The target was polyphosphate glucokinase from Acrocarpospora macrocephala.

Target sequence: MVLVLTFGTGIGSALFTGGKLVPNTEFGHIEIRGKDAEARASDQARAEKELSWGNWAGRVEEYLLQMERLLSPNLIIIGGGVSKKAKKFLPDVTINTPILPAMLLNEAGIVGAALAATEK

Starting minibinder: DIDEEIEALEPYMNPEQLDVVNIAKQIDHNLFVLEQAIGWLKRGVAEGKPDRAQMWFDIVQQTLELLKILFGMLEKAIKRANQ

In silico complex, binder last:
Amino acid sequence: MVLVLTFGTGIGSALFTGGKLVPNTEFGHIEIRGKDAEARASDQARAEKELSWGNWAGRVEEYLLQMERLLSPNLIIIGGGVSKKAKKFLPDVTINTPILPAMLLNEAGIVGAALAATEK
Amino acid sequence: DIDEEIEALEPYMNPEQLDVVNIAKQIDHNLFVLEQAIGWLKRGVAEGKPDRAQMWFDIVQQTLELLKILFGMLEKAIKRANQ
Repeated sequence: MVLVLTFGTGIGSALFTGGKLVPNTEFGHIEIRGKDAEARASDQARAEKELSWGNWAGRVEEYLLQMERLLSPNLIIIGGGVSKKAKKFLPDVTINTPILPAMLLNEAGIVGAALAATEK
Repeated sequence: DIDEEIEALEPYMNPEQLDVVNIAKQIDHNLFVLEQAIGWLKRGVAEGKPDRAQMWFDIVQQTLELLKILFGMLEKAIKRANQ
């Protein structure tokens, strides 16, 4: 089971099981600290609050720990525009689930990142 | 931050220079992906979970193949930028 996440204006999600998309997921709207997760951990939240990459990585880790707890995915893919900055924050994220940035620098879709992770 | 310095210069680059920079960014990104994938492979072996080794091998192999293509594109882009 592969979870693809994008961090932009909000948090986009795509969940894949057996290579098939599970439709209509909105995991950016799970509640963390009494608010939608994307209100704390989106790239827009990072920019608006002027967070360092390290401080933002802490918020991303908190979110990913909930995804790990709820879904136990085999792999998490970080897609979207923030993936081009993965070097700046991903080393500071510590979780047990394997996590990779998408191979192609894709500004557009969760689907492109998922295809990169699942193609053989 | 060299990436920020390069981004500041991009508005002043011609299309051939931008092509070289963009391909180099893609290569740099995939070197990081490769490093992370190998890290997870090593961790899986150390934790006694080698059943995922095939998945990591496939990811490493795909990343290496993409890097091979990107180096070819970079060579051509450098030749164009030097004309």

All structures and binding effects described here were predicted by computation, not measured.

The first round changed the binder's alanine 24 to isoleucine, phenylalanine 32 to tyrosine and valine 60 to isoleucine. Only Phe32, on helix 2, had steady contacts, lying against target Ala86, Lys87, Leu90, Pro91 and Pro101. The predicted interface was less stable, so the starting design remained the parent. No reliable pose emerged, but a hydroxyl may suit that largely nonpolar patch poorly.

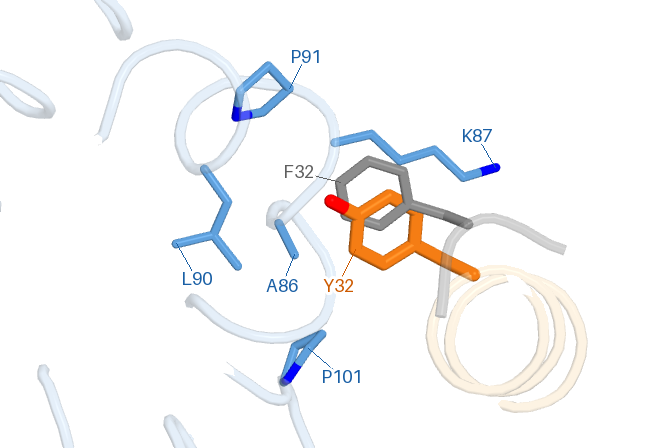
Phenylalanine 32 to tyrosine, with the old side chain gray, the new one orange and target residues, including Leu90 and Pro101, blue. Throughout, dashed lines are the polar contacts of just the one model drawn; some don't hold up in repeat predictions, and the text doesn't count them.

Round two changed glutamine 26 to tyrosine, histidine 29 to leucine and arginine 52 to asparagine. Gln26 and Arg52 only grazed the target, whereas His29 touched its Ser83 and Pro101 and hydrogen-bonded to its Ala102 backbone. The modelled complex bound less tightly than the parent. Its geometry was uncertain, though leucine's side chain cannot supply that bond.

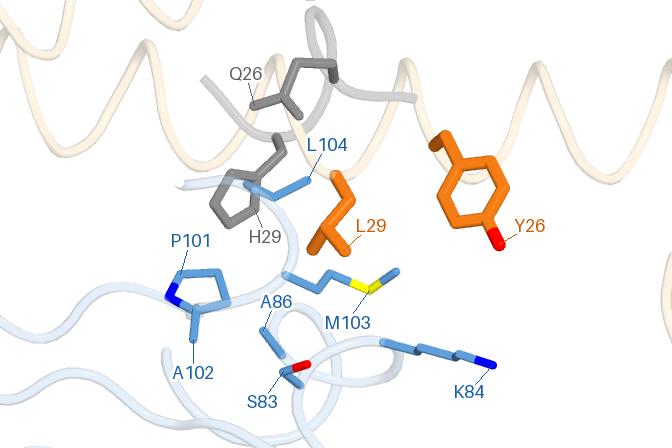
Histidine 29 to leucine and glutamine 26 to tyrosine, near target Ser83, Ala102 and Leu104.

Round three altered helix 3: arginine 52 to tyrosine, methionine 55 to glutamine and tryptophan 56 to asparagine. Trp56 had covered target Leu75, Pro98 and Leu100. In silico, affinity declined. The new contacts were unresolved, but a small polar residue plausibly left this hydrophobic surface exposed.

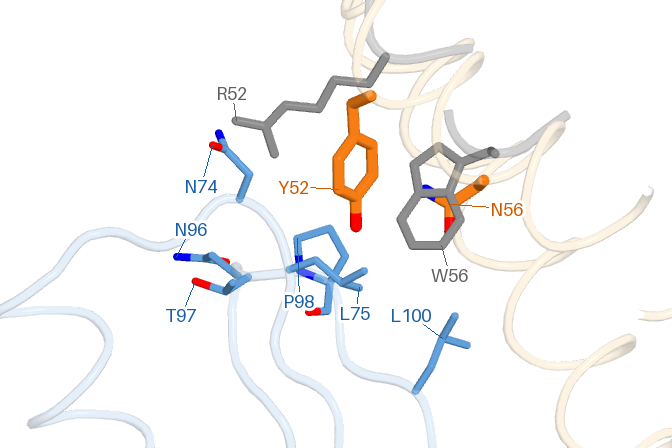
Arginine 52 to tyrosine and tryptophan 56 to asparagine, overlaid on the parent's pose near target Leu75, Pro98 and Leu100.

Round four changed aspartate 28 to leucine, arginine 43 to lysine and leucine 66 to isoleucine. The original residues respectively formed a salt bridge with target Lys87, hydrogen-bonded to Asn96 and rested on Met103. The interface was predicted to be far less stable. The variant could not be placed reliably, and losing the charge pair was only one possible cause.

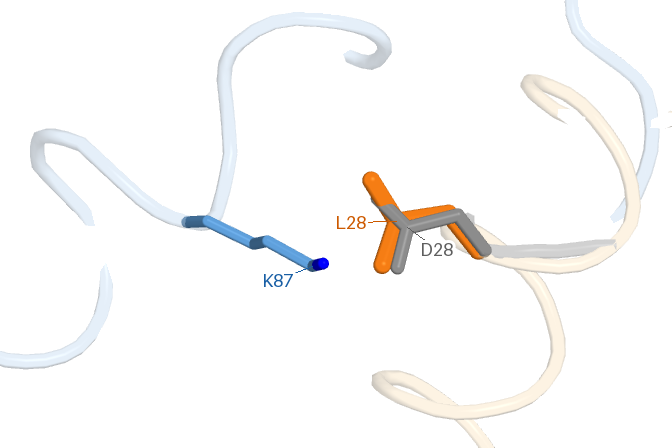
Aspartate 28 to leucine, overlaid on the parent's pose beside target Lys87.

Round five combined aspartate 28 to tryptophan, tryptophan 40 to leucine and aspartate 58 to tyrosine. Trp40, on helix 2, had lain against target Thr97 and Pro98 and bonded to the Ile99 backbone. Computed binding was weaker than the parent's. No clear pose showed why, although both that hydrogen-bond donor and the charge at position 28 were gone.

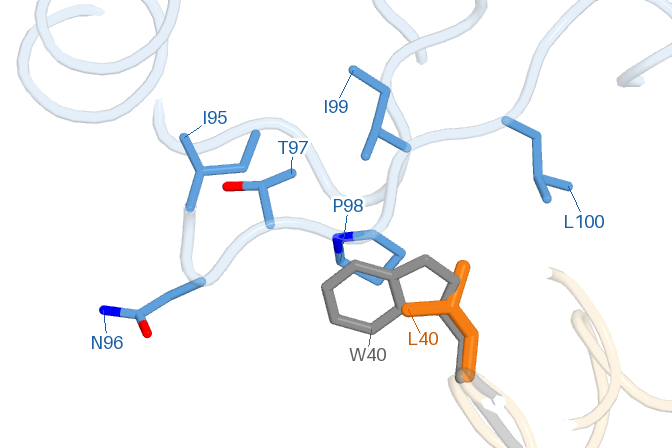
Tryptophan 40 to leucine, overlaid on the parent's pose near target Thr97, Pro98 and Ile99.

Round six changed isoleucine 23 to threonine and glutamine 36 to asparagine, both on helix 2. Ile23 had no lasting target contact, and Gln36 brushed target Leu100. Predicted affinity fell. The pose was uncertain, and these sparse contacts did not explain the loss.

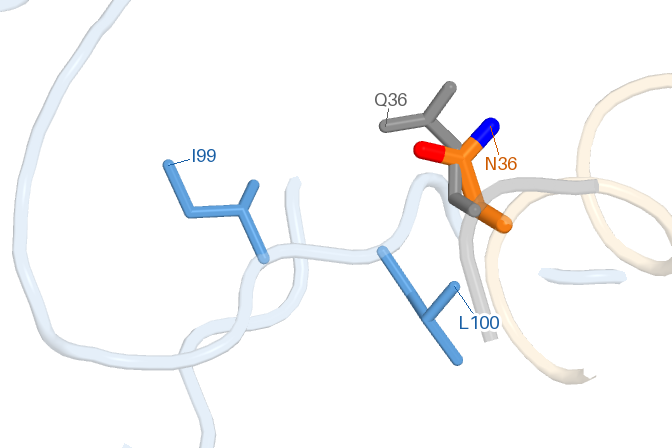
Glutamine 36 to asparagine, near target Ile99 and Leu100.

Round seven changed glutamate 7 to tryptophan, histidine 29 to tryptophan and tryptophan 40 to phenylalanine. Glu7, on helix 1, had paired with target Lys85, while the other two bonded to the target's backbone. The modelled interface was much less stable. With no dependable pose, the loss of any of these polar links could have been responsible.

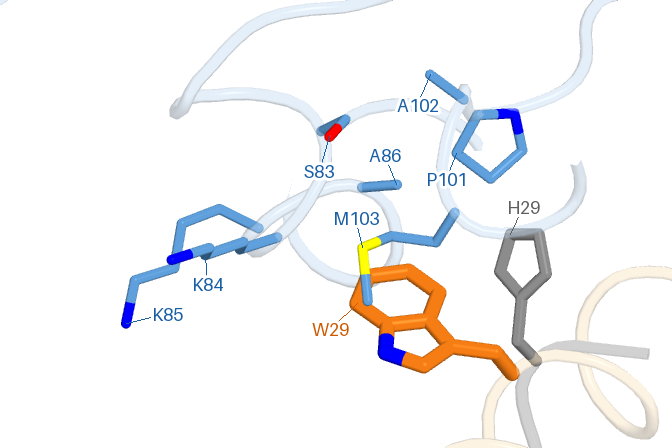
Histidine 29 to tryptophan, near target Ser83, Pro101 and Ala102.

Round eight paired glutamate 7 to tryptophan with aspartate 28 to tyrosine, replacing the partners of target Lys85 and Lys87. The variant was expected to bind far less tightly. Its placement was unclear, but neutral rings probably could not stand in for carboxylates beside these lysines.

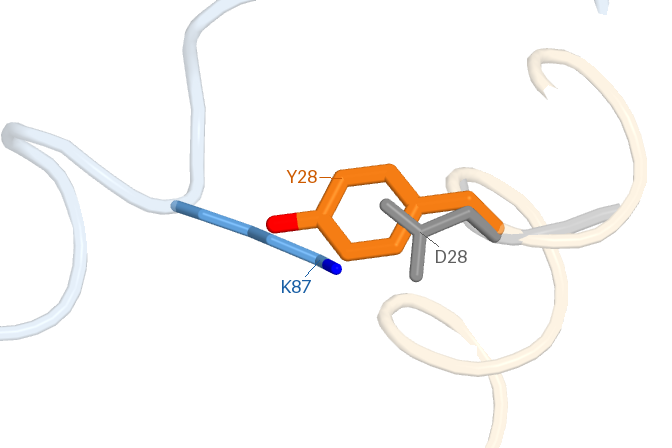
Aspartate 28 to tyrosine, overlaid on the parent's pose beside target Lys87.

Round nine changed aspartate 28 to alanine, phenylalanine 32 to leucine and arginine 52 to aspartate. Asp28 and Phe32 had both engaged target Lys87. In silico, affinity dropped steeply. New contacts could not be assigned, though removing both charge and aromatic packing around one lysine may have been costly.

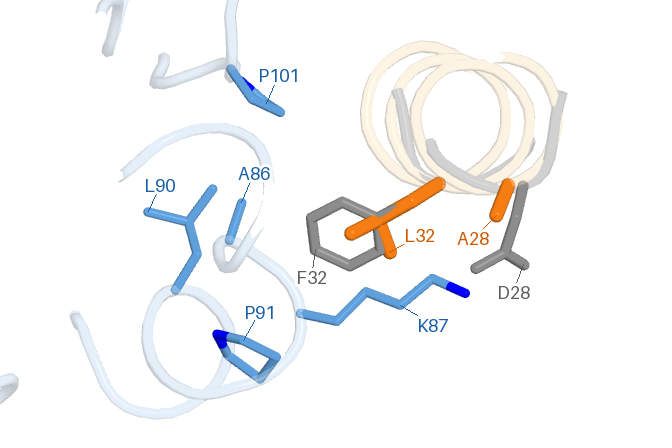
Phenylalanine 32 to leucine and aspartate 28 to alanine, overlaid on the parent's pose near target Lys87 and Pro101.

Round ten changed aspartate 28 to glutamate, opposite target Lys87, and threonine 63 to isoleucine, at the edge of target Met103. The predicted interface was far less stable and its geometry uncertain. Since the charge was retained, either side-chain length mattered at position 28 or isoleucine was poorly tolerated at 63.

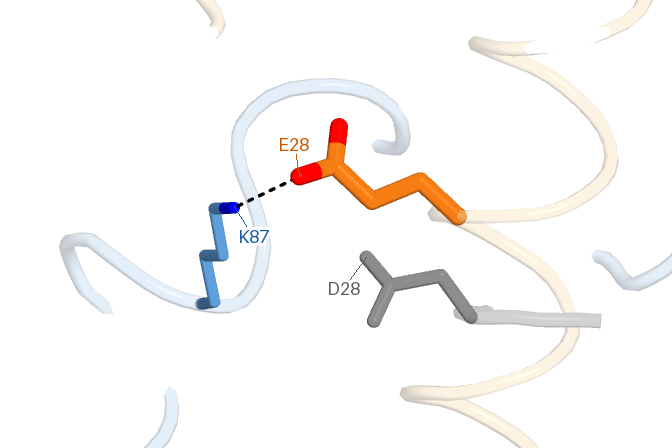
Aspartate 28 to glutamate, beside target Lys87.

Round eleven changed histidine 29 to threonine and methionine 55 to phenylalanine. His29 had bonded to target Ala102, while Met55 had no consistent partner. The modelled complex bound less tightly. Threonine may have been too short to reach the backbone, though no trustworthy pose confirmed this.

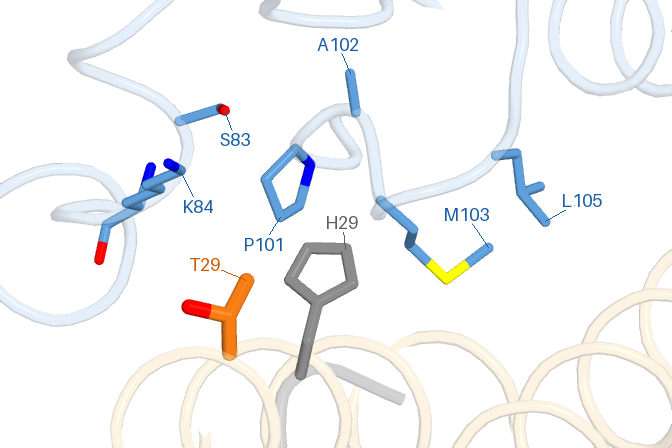
Histidine 29 to threonine, near target Ser83, Pro101 and Ala102.

Round twelve changed lysine 25 to leucine, arginine 52 to valine and glutamine 62 to tryptophan. Lys25 had no steady contact, Arg52 skimmed target Asn74 and Pro98, and Gln62 skimmed Met103. Computed affinity was about on par with the parent, which was retained. Trp62 settled against target Met103 and Ala113, and binder Asp1 and Asp3 gained salt bridges to target Lys85 and Lys84. Binder His29 and Phe32 lost some packing, perhaps cancelling those gains.

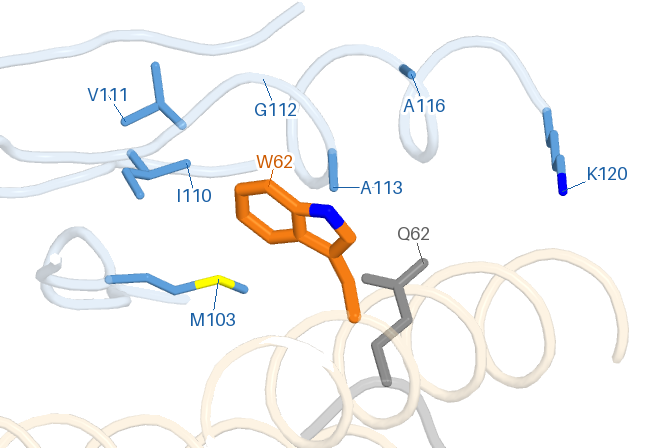
Glutamine 62 to tryptophan, near target Met103 and Ala113.

Round thirteen changed glutamine 36 to leucine, arginine 43 to glutamine and glutamine 62 to phenylalanine. Both glutamines had made glancing contacts, and Arg43 had bonded to target Asn96. The interface was predicted to be about as stable as before, and the parent stayed. Leu36 met target Leu100 and Pro101, and Phe62 met Met103. However, Gln43 disengaged, binder Trp40 lost its backbone bond and Phe32 left target Pro91, possibly offsetting the added packing.

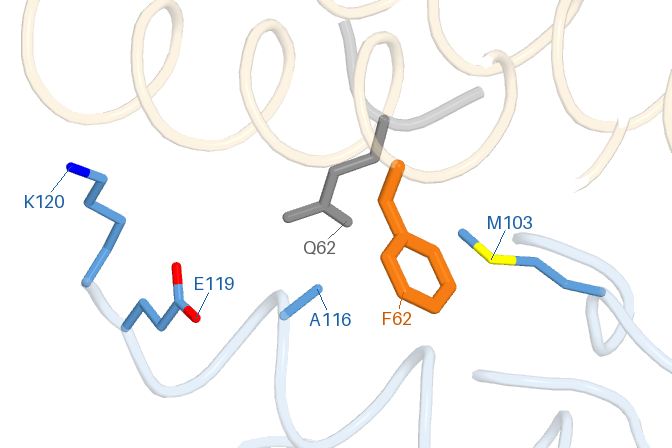
Glutamine 62 to phenylalanine, near target Met103 and Ala116.

Round fourteen changed phenylalanine 32 to leucine, arginine 52 to glycine and threonine 63 to asparagine. Only Phe32, in the patch around target Leu90, had been closely engaged. Predicted binding was far weaker, with no settled pose. Leucine may have underfilled the patch, or glycine may have loosened helix 3.

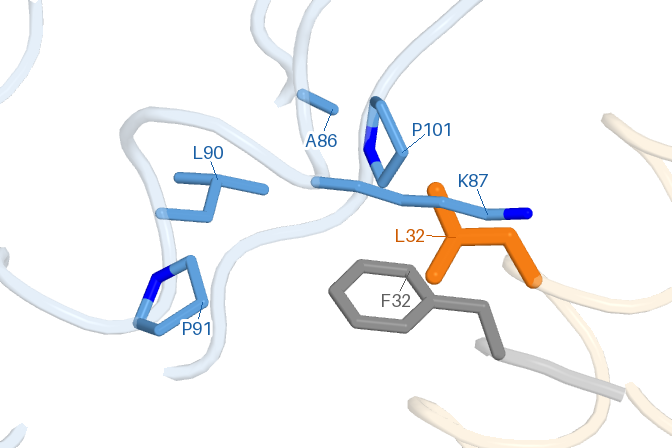
Phenylalanine 32 to leucine, near target Leu90, Pro91 and Pro101.

Round fifteen changed histidine 29 to arginine and arginine 43 to serine, replacing the hydrogen-bond partners of target Ala102 and Asn96. In silico, affinity declined sharply. The new arrangement was unresolved, but helix 2 may have lost two widely spaced anchors together.

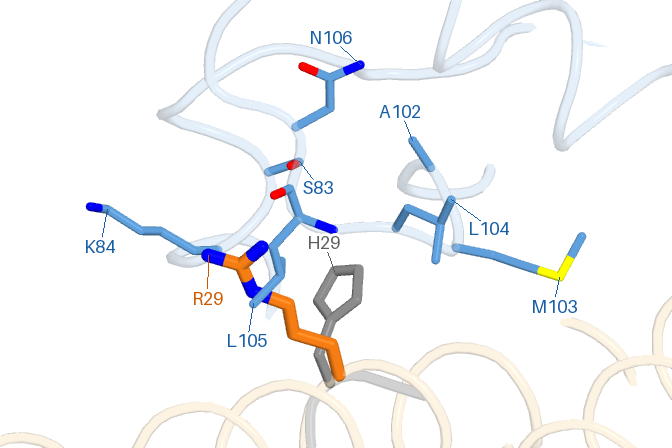
Histidine 29 to arginine, overlaid on the parent's pose near target Ser83 and Ala102.

Round sixteen combined phenylalanine 32 to tyrosine, in the target's Leu90 patch, with glutamine 62 to methionine, at the fringe of its Met103. The computed interface was less stable, and its contacts uncertain. Because other hydrophobic residues had appeared at position 62 without a net loss, tyrosine was the likelier cause.

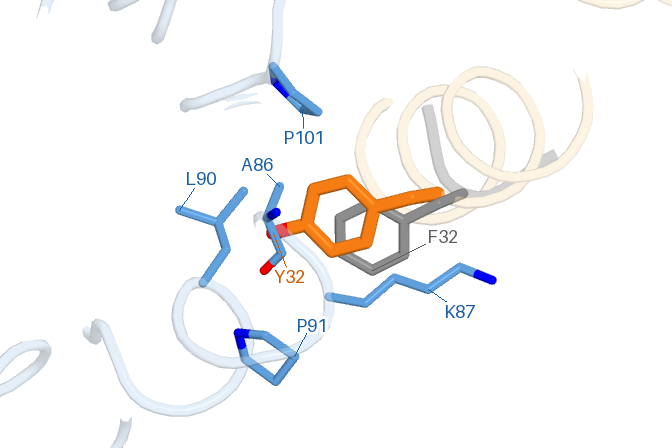
Phenylalanine 32 to tyrosine, overlaid on the parent's pose near target Leu90, Pro91 and Pro101.

Round seventeen changed glutamine 36 to asparagine, tryptophan 56 to methionine and glutamate 65 to asparagine. Gln36 had brushed target Leu100, Trp56 had covered Leu75, Pro98 and Leu100, and Glu65 had no steady contact. The variant was predicted to bind far more tightly and became the parent, with all three mutations.

Met56 kept target Pro98 and Leu100, Asn36 lightly touched Leu90 and Leu100, and Asn65 found no partner. Elsewhere, binder Arg52 gained packing against target Pro98 and a bond to the Asn96 backbone, and binder Gln26 reached target Leu104, although His29 left Pro101. Flexible methionine, still hydrophobic unlike the asparagine of round three, may have let its neighbours seat better. No mutation was isolated, however, and Asn36 had also appeared in the unfavorable sixth round.

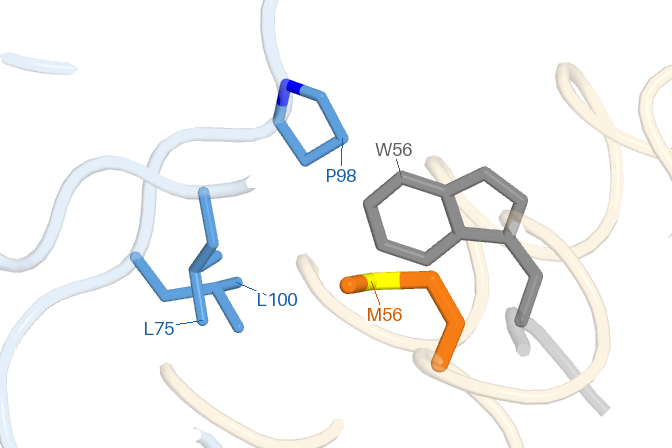
Tryptophan 56 to methionine, near target Leu75, Pro98 and Leu100.

Round eighteen changed aspartate 19 to glutamate and glycine 44 to alanine, at helix 2 positions without steady target contacts. In silico, affinity improved over the new parent, and both mutations were kept. Neither new residue engaged the target. Binder Trp40 gained packing against target Ile99, while binder Glu7 and Met73 lost their respective contacts with target Lys85 and Leu105. These shifts did not clearly explain the gain, but both mutations favor helix formation and may have steadied helix 2.

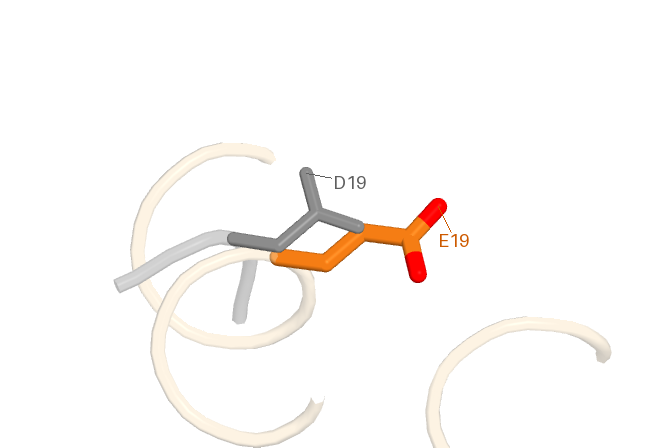
Aspartate 19 to glutamate, with no target residue near enough to draw.

The best design carried the five mutations of rounds seventeen and eighteen. It was predicted to bind far better than the starting design, through a confidently modelled interface.

Final sequence: DIDEEIEALEPYMNPEQLEVVNIAKQIDHNLFVLENAIGWLKRAVAEGKPDRAQMMFDIVQQTLNLLKILFGMLEKAIKRANQ

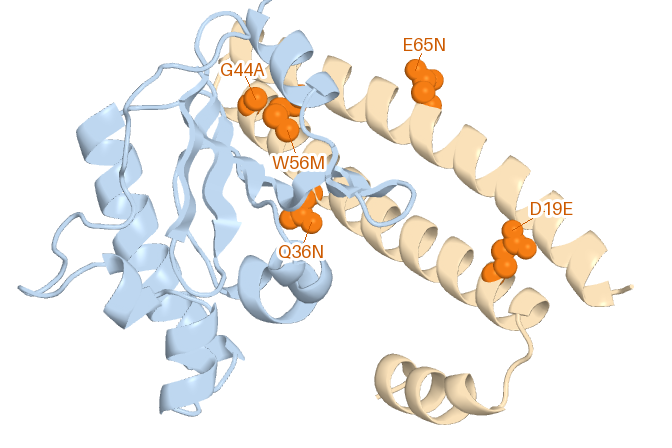
The final complex, with the target pale blue, the binder pale orange and side chains that differ from the start as orange spheres.

The predictions favored a binder whose helix 2 combined nonpolar packing with hydrogen bonds to the target's backbone. Phe32 filled the patch around target Leu90 and Pro101, His29 and Trp40 bonded to target Ala102 and Ile99, and Asp28 paired with target Lys87. In the final model, binder Gln26, Asn30, Arg43 and Arg52 added further backbone bonds. On helix 3, the favored side chains were largely aliphatic: Met55, Met56 and Ile59 together covered target Leu75, Pro98 and Leu100, while Leu66 and Leu70 covered the surface at Met103 and Leu105. Helix-forming residues at the noncontacting positions 19 and 44 were favored as a pair.

The predictions argued against replacing binder Asp28, His29, Phe32 or Trp40, even conservatively. Every variant that did so fared worse, although each carried other mutations too. Aromatic residues at position 62 added packing but brought no net predicted gain in variants that also lost existing contacts.